# Fitting a helical minibinder to an acyltransferase

This site on an acyltransferase poses a problem of mixed chemistry. A binder must cover a greasy patch of aromatic and aliphatic side chains while accommodating an adjoining loop, whose basic residues and exposed backbone need polar partners or water.

Target sequence: MPFSYLKFDNLFWNLFNYFQQSIIIPKFVRSWFLLMMGCNIHRKSRIASGVFLGSNKIQLAASVFININCFLDGCALISMDDGVHLGPYVKILTGSHTINPDVMRRSGESKDRFLPVYIKRGSWIGMGSIILPGVTIAEGCVVGAGSVVVHSTQSNGLYVGNPAKRIKDLPVKSNSQTDTI

Starting design, a 66-residue minibinder that meets the target with two helices: SEEIKKELDALYEKTEETMHGLGASLYKDFADGKLTLEVLSSYFSTFFELVEEFEKKLDAIEARAN

The two are predicted to dock like this:
């Protein structure tokens, strides 16, 4: 059963999610604890303290690092491929609602809209950035600090701003070797 | 080496499976209204024993790789 912090009877998840955020818990212990709670976390990936997880709909591949005080809403899947790094205070949203076509914007015809977020291999998300529902961050991207990513990116780019725009192509070495991490 | 990698992967996979089972059992006891403080303490004790056992085995495997 997926857990969500938005459900009233989800006390079980909320209690343990609160506990796992503690700064006194070593990162490797936190990883095992979250894995016990149903998250899919590769043994070489780490989650720092203060990270809010709205559910166990999390998939972390190898060598992923999630820095302190990130917010992962967990309404739909959040998936991070090998070598993804999140700076502090990054917010990933997978849940939203459609806009009601009248003044009561969250009432009437407003409906849940849950879309997964994918962050592809090697991408680095700068401190305080916000990733919106349904966004894919393509391989090898850098998102500048404080950016709001509204649309999926294309590989090997530097994206900054609100809304984030591609401002630079980033280099890629042509020599490919078997990955060691 | 390839053998060390396989050994590490097997250790992790076994521990992961055991952790998932422990979490499912914990949730079931909670849902059934059977999660007393004593039972909860038992789950935490088991969890930390599993983590300690994993780390001990991991250290032994990595020591042989040196």
């Amino acid at each position: 059963m997926p857990f969500s912090y938005l459900k009233f009877d989800n006390l079980f998840w909320n209690l343990f999610n609160y506990f796992q955020q503690s700064i006194i818990i070593p990162k490797f212990v936190r990883s095992w604890f979250l894995l016990m709670m149903g998250c899919n976390i590769h043994r070489k990936s780490r989650i720092a303290s203060g990270v809010f997880l709205g559910s166990n709909k999390i998939q972390l591949a190898a060598s992923v690092f999630i820095n302190i005080n990130c917010f992962l809403d967990g309404c739909a899947l959040i998936s991070m491929d090998d070598g993804v790094h999140l700076g502090p205070y990054v917010k990933i949203l997978t849940g939203s609602h459609t806009i009601n076509p009248d003044v009561m914007r969250r009432s009437g015809e407003s409906k849940d809209r849950f879309l997964p977020v994918y962050i592809k291999r090697g991408s680095w998300i700068g401190m305080g950035s916000i990733i919106l529902p349904g966004v894919t961050i393509a391989e090898g991207c850098v998102v500048g600090a404080g950016s709001v990513v509204v649309h999926s990116t294309q590989s090997n780019g530097l994206y900054v701003g609100n809304p984030a725009k591609r401002i630079k192509d980033l280099p890629v070495k042509s020599n490919s070797q078997t990955d060691t991490i | 080496s390839e053998e060390i990698k396989k050994e590490l992967d097997a250790l992790y996979e076994k521990t992961e499976e055991t952790m998932h089972g422990l979490g499912a059992s914990l949730y079931k006891d909670f849902a059934d209204g059977k999660l007393t403080l004593e039972v909860l303490s038992s789950y935490f004790s088991t969890f930390f024993e599993l983590v300690e056992e994993f780390e001990k085995k991991l250290d032994a495997i990595e020591a042989r790789a040196n």

All structures and binding outcomes here are computed, and only experiments could confirm them. Each mutant is made from, and compared with, the working design, meaning the best design so far.

## E16K and Y27L

Do E16K and Y27L compromise binding relative to the starting design?

Prediction: No, they improve it greatly. On binder helix 1, position 16 reverses its charge but still rests against target L35. The smaller L27 keeps target F12 and releases F3. The binder shifts, bringing its A24 onto target F3, while its Y12 trades a hydrogen bond to the target I41 backbone for bonds to H42 and R43. Neither mutation can be credited alone, and both enter the working design.

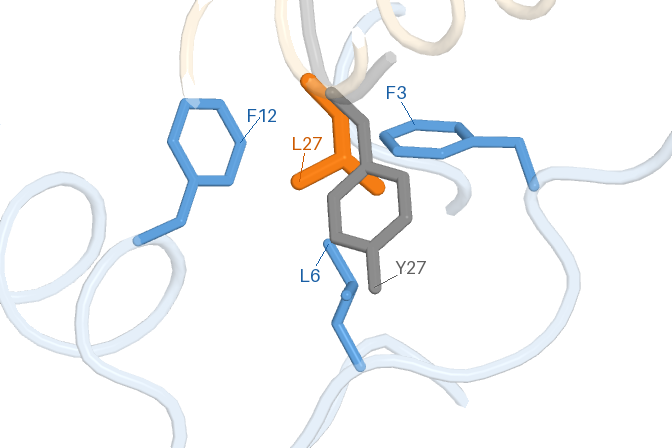
Y27L beside target F3, L6 and F12, with the old side chain gray, the new one orange and target residues blue. Throughout, dashed lines are the polar contacts of just the one model drawn; the description keeps to bonds found in a majority of the models.

## V51M and D59E

Does the V51M/D59E mutant bind less well than the working design?

Prediction: Yes, less well. On binder helix 2, M51 touches target F28 and W32 as valine does, but E59 loses aspartate's salt bridge to target R43. Conserving a charge may not conserve its geometry, although methionine could also contribute.

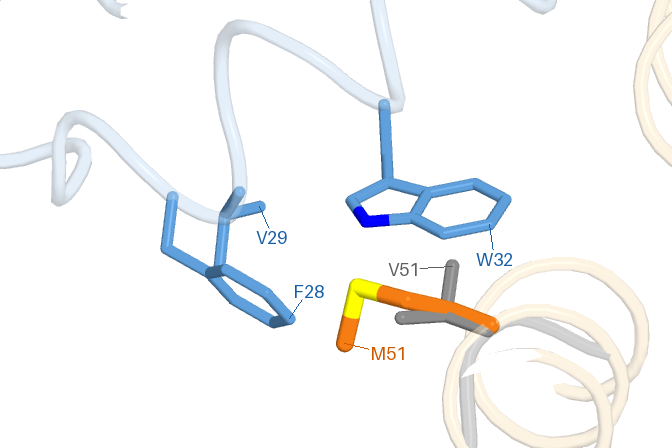
V51M beside target F28, V29 and W32.

## F44A and F47M

How would you characterise the impact of F44A and F47M on the bound state?

Prediction: It is strongly destabilised. Binder A44 no longer reaches target F33, while M47 retains target W32, F33 and M36. Removing two aromatic rings probably leaves this hydrophobic patch poorly covered.

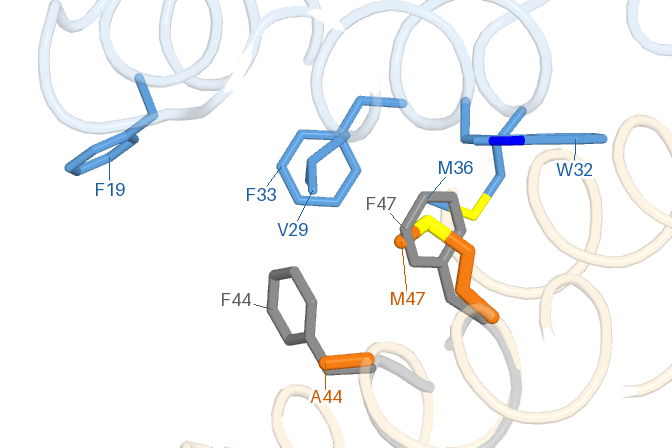
F44A and F47M beside target F19, V29, W32, F33 and M36.

## A24E and F54Y

Do A24E and F54Y strengthen the binder's hold?

Prediction: No, binding weakens. Binder E24 loses alanine's contact with target F3, while Y54 stays against target W32. Both add polarity beside aromatic target residues, which may be unfavorable.

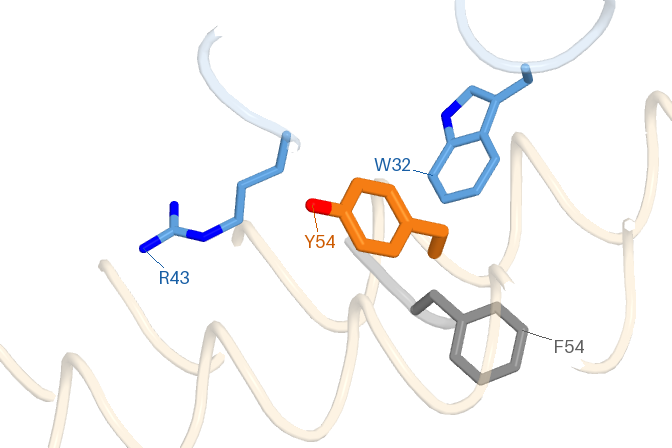
F54Y beside target W32 and R43.

## F54W and D59E

How should the F54W/D59E mutant rank against the working design in binding?

Prediction: Far below it. Binder W54 still meets target W32, but E59 again lacks the salt bridge to target R43. The bulkier ring, the missing charge pair or both could be responsible.

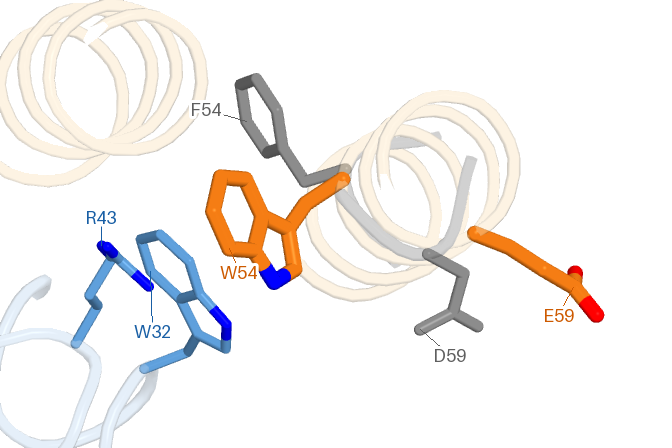
F54W and D59E beside target W32 and R43, with the old binder laid onto the new pose.

## L26K and F44R

Do L26K and F44R compromise binding?

Prediction: Yes, severely. In the working design, L26 lies against target F12 and F44 against target F33. The mutant cannot be placed reliably, so its contacts are unknown, but the cost of burying two charges is a plausible cause.

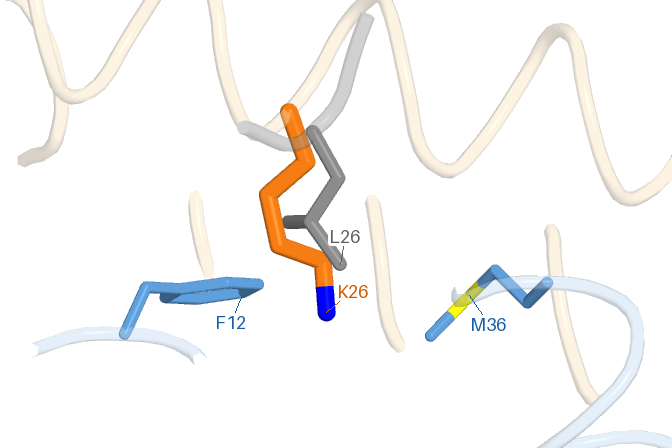
L26K beside target F12 and M36.

## F47I and L58N

Does the F47I/L58N mutant bind less well than the working design?

Prediction: Yes, much less well. Binder I47 keeps target F33 and M36 but loses W32, and N58 only grazes target R43, which leucine rests against. Both changes appear to loosen the packing of helix 2.

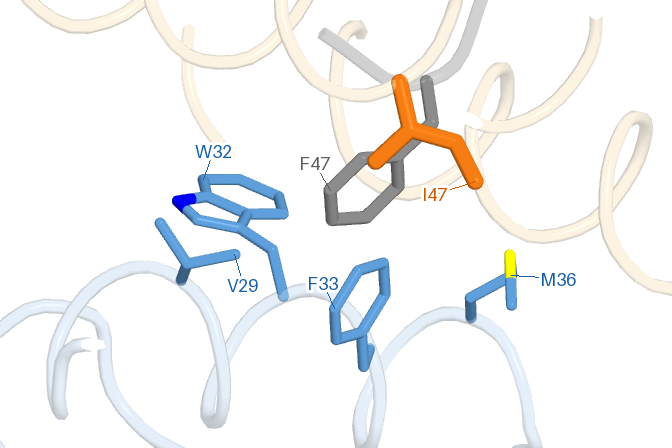
F47I beside target V29, W32, F33 and M36.

## K16L and G23V

How do K16L and G23V affect the bound state?

Prediction: They destabilise it greatly. Beforehand, binder K16 touches target L35, and G23 just brushes target F3 and M36. Valine may crowd the space glycine leaves, but the mutant has no dependable arrangement in which to check this.

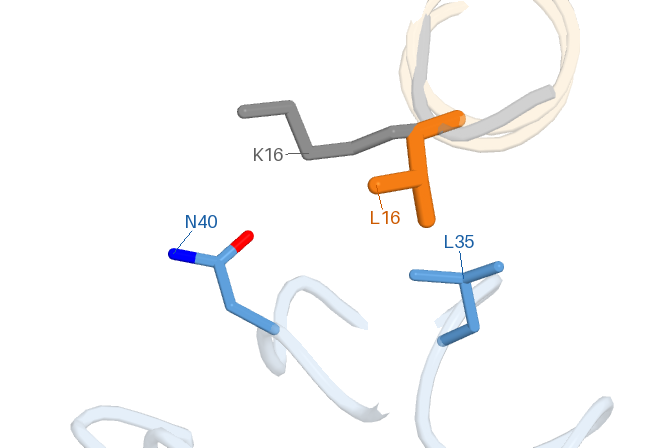
K16L beside target L35 and N40, with the mutant laid onto the earlier design's pose.

## F44K and L58D

Do F44K and L58D tighten the binder's grip?

Prediction: No, binding becomes much weaker. Binder D58 replaces leucine's packing against target R43 with a salt bridge, while K44 loses target F33. A new charge pair apparently need not repay the loss of nonpolar contact.

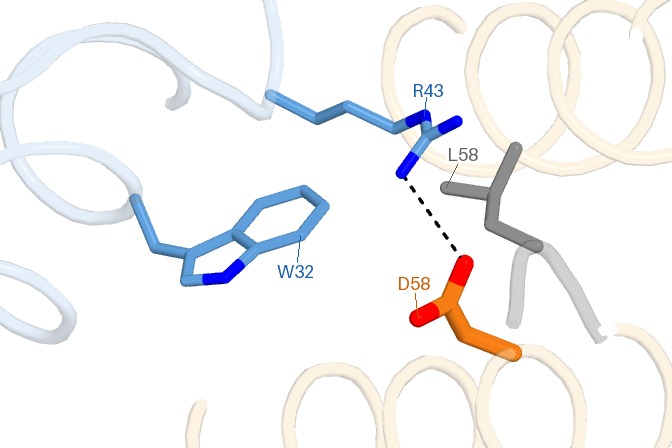
L58D beside target W32 and R43.

## F30W and F44W

Where does the F30W/F44W mutant rank against the working design?

Prediction: Far below it. Binder W30 keeps target L11, F12 and L15, and W44 keeps target F33, so these contacts do not explain the drop. Elsewhere, binder E55 loses a hydrogen bond to target W32, and binder Y12 its bonds to target H42 and R43. The larger rings may disturb the overall fit.

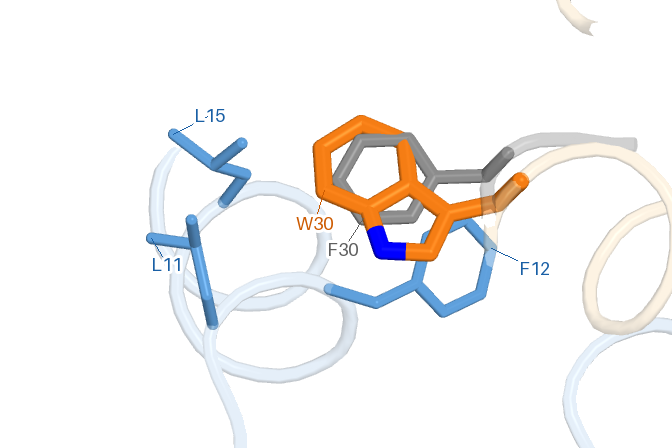
F30W beside target L11, F12 and L15.

## T15R and F30Y

Do T15R and F30Y compromise binding?

Prediction: No, they improve it. Binder T15 touches only target W32, whereas R15 lies along W32, L35 and R43 and hydrogen-bonds to the target I41 backbone. Arginine's long stem and polar tip seem suited to this boundary between patch and loop. Binder Y30 keeps target F12 but releases L11 and L15. The two effects are not separated, and both mutations join the working design.

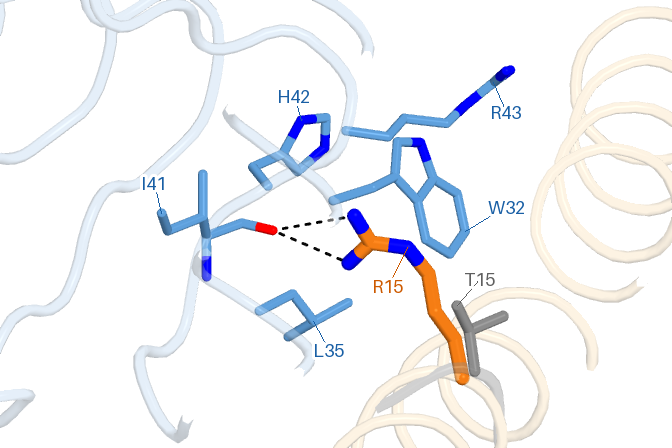
T15R beside target W32, L35, I41, H42 and R43.

## H20N and L58F

Does the H20N/L58F mutant bind less well than the updated working design?

Prediction: No, about as well. Binder H20 touches target F3, L35 and G38 and hydrogen-bonds to the backbone of L35 and C39, whereas N20 makes only glancing contacts. Binder F58 keeps target R43, and binder F44 gains target F19, perhaps compensating. The working design stays unchanged.

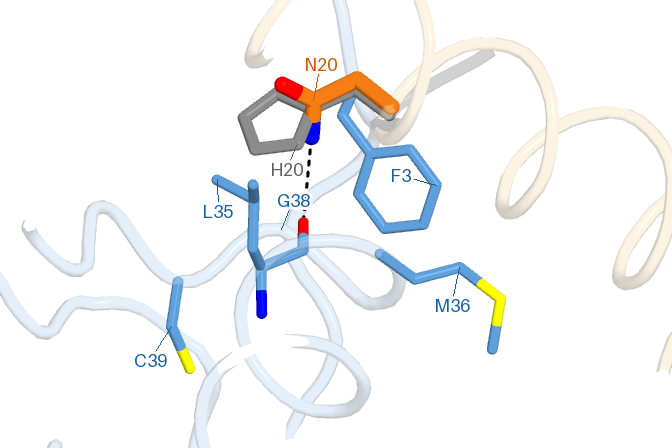
H20N beside target F3, L35, M36, G38 and C39.

## H20N and L27H

What impact do H20N and L27H have on the bound state?

Prediction: Its stability is essentially unaltered. Binder N20 gives up histidine's contacts and touches target L6. Binder H27 keeps target F12, exchanges F3 for F8 and hydrogen-bonds to target D9. These gains may offset the losses, or histidine at 20 may be dispensable. Neither mutation is kept.

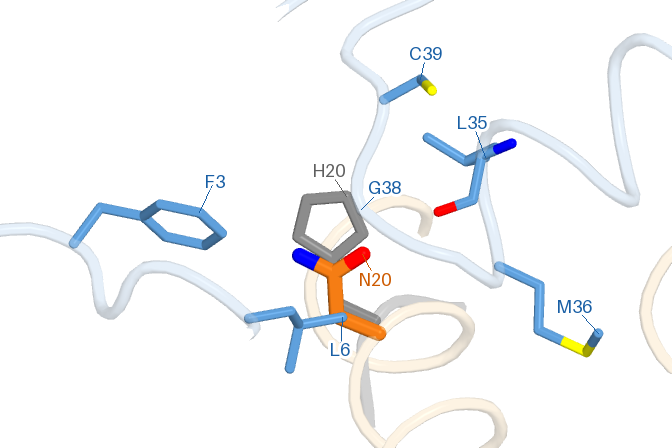
H20N beside target F3, L6, L35, M36, G38 and C39.

## F48Y and L58I

Do F48Y and L58I strengthen the binder's hold?

Prediction: No, binding weakens. Binder F48 rests on target V29, whereas Y48 only skims V29 and F33. Binder I58 still meets target R43. The added hydroxyl may suit this nonpolar surface poorly, or β-branched isoleucine may suit the helix less well.

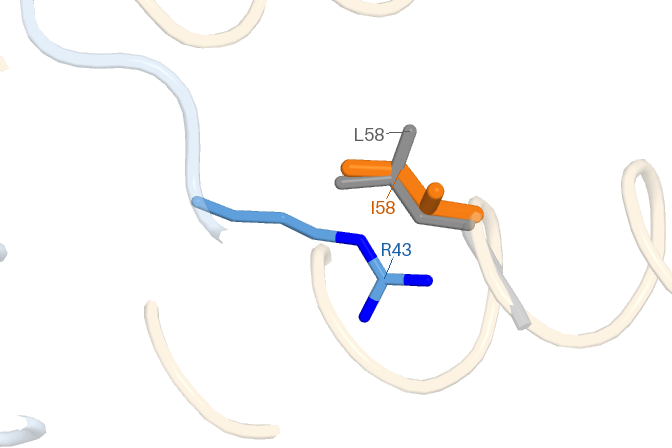
L58I beside target R43.

## V51K and E62M

How should the V51K/E62M mutant rank against the working design?

Prediction: Far below it. Binder V51 sits against target F28 and W32, and E62 forms salt bridges with target R43 and K44. The mutant's position is uncertain, but adding charge among aromatics while removing an acid beside basic residues probably mismatches both regions.

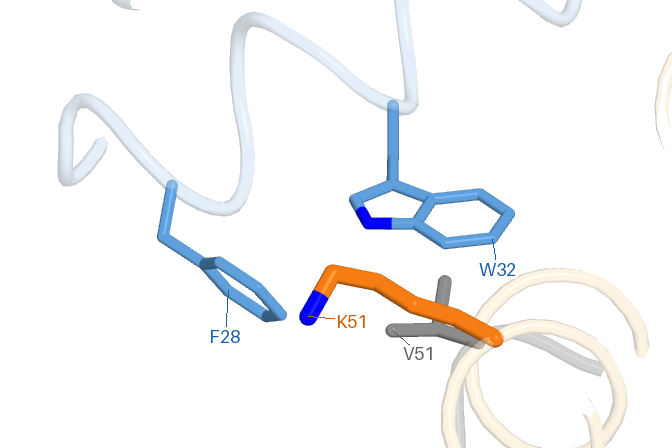
V51K beside target F28 and W32, with the mutant laid onto the earlier design's pose.

## G23R and L58M

Do G23R and L58M compromise binding?

Prediction: Yes, severely. Where glycine hardly touches the target, binder R23 meets target M36 and M37 and hydrogen-bonds to the M37 backbone. Binder M58 keeps target R43 and adds W32. However, binder H20 loses its packing against target L35 and its bond to C39, and binder A24 leaves target F3. Arginine's bulk may displace its neighbours.

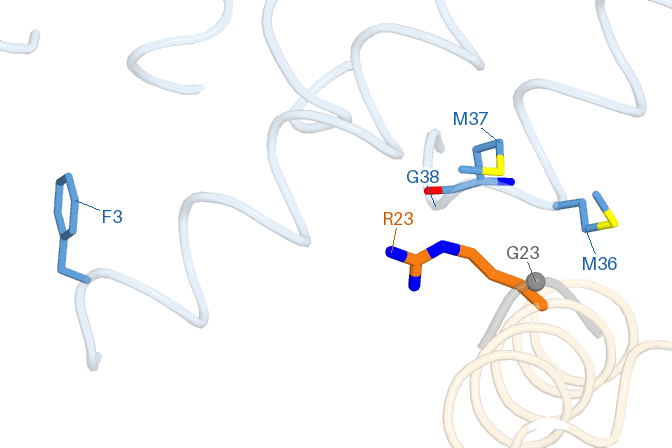
G23R beside target F3, M36, M37 and G38.

## R15L and L58F

Does the R15L/L58F mutant bind less well than the working design?

Prediction: Yes, much less well. Binder L15 keeps target W32 and L35 but loses R43 and the I41 backbone bond. Binder F58 still touches target R43, though binder D59 loses its salt bridge there. Because L58F is tolerated alongside H20N, losing arginine is the likelier cause, although this is not tested alone.

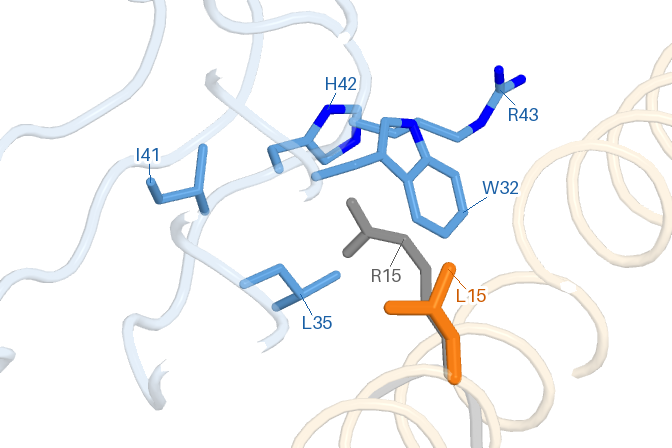
R15L beside target W32, L35, I41, H42 and R43.

## What this target wants from a binder

The best design carries T15R, E16K, Y27L and F30Y. It has a confidently modelled interface and is predicted to bind far better than the start.

Final sequence: SEEIKKELDALYEKRKETMHGLGASLLKDYADGKLTLEVLSSYFSTFFELVEEFEKKLDAIEARAN

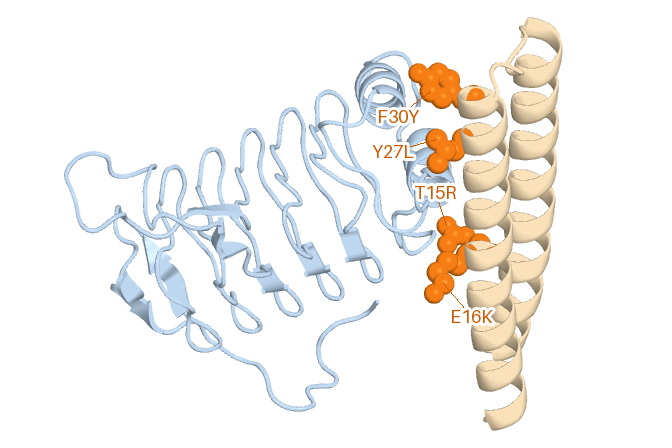
The final complex, with the target pale blue, the binder pale orange and side chains that differ from the start as orange spheres.

Because mutations come in pairs, preferences at single positions are inferences. The predictions favor a hydrophobic centre, with binder M19, F44, F47, F48, V51 and F54 covering the target helix around W32, F33 and M36. Near target F3 and F12, they favor small residues at binder positions 23 and 24, leucines at 26 and 27, and tyrosine or phenylalanine at 30.

At the target loop, the predictions favor hydrogen bonding from binder Y12 and R15, with the acids E55, D59 and E62 around target R43 and K44. Binder H20 appears replaceable by asparagine, and position 27 can accept histidine alongside that change.

The predictions disfavor charges at binder positions 26, 44 and 51, smaller residues at 44 and 47, tryptophan replacing interface phenylalanines, bulk at 23 and a longer acid at 59. An extra hydrogen bond or salt bridge does not ensure better predicted binding when the surrounding packing suffers.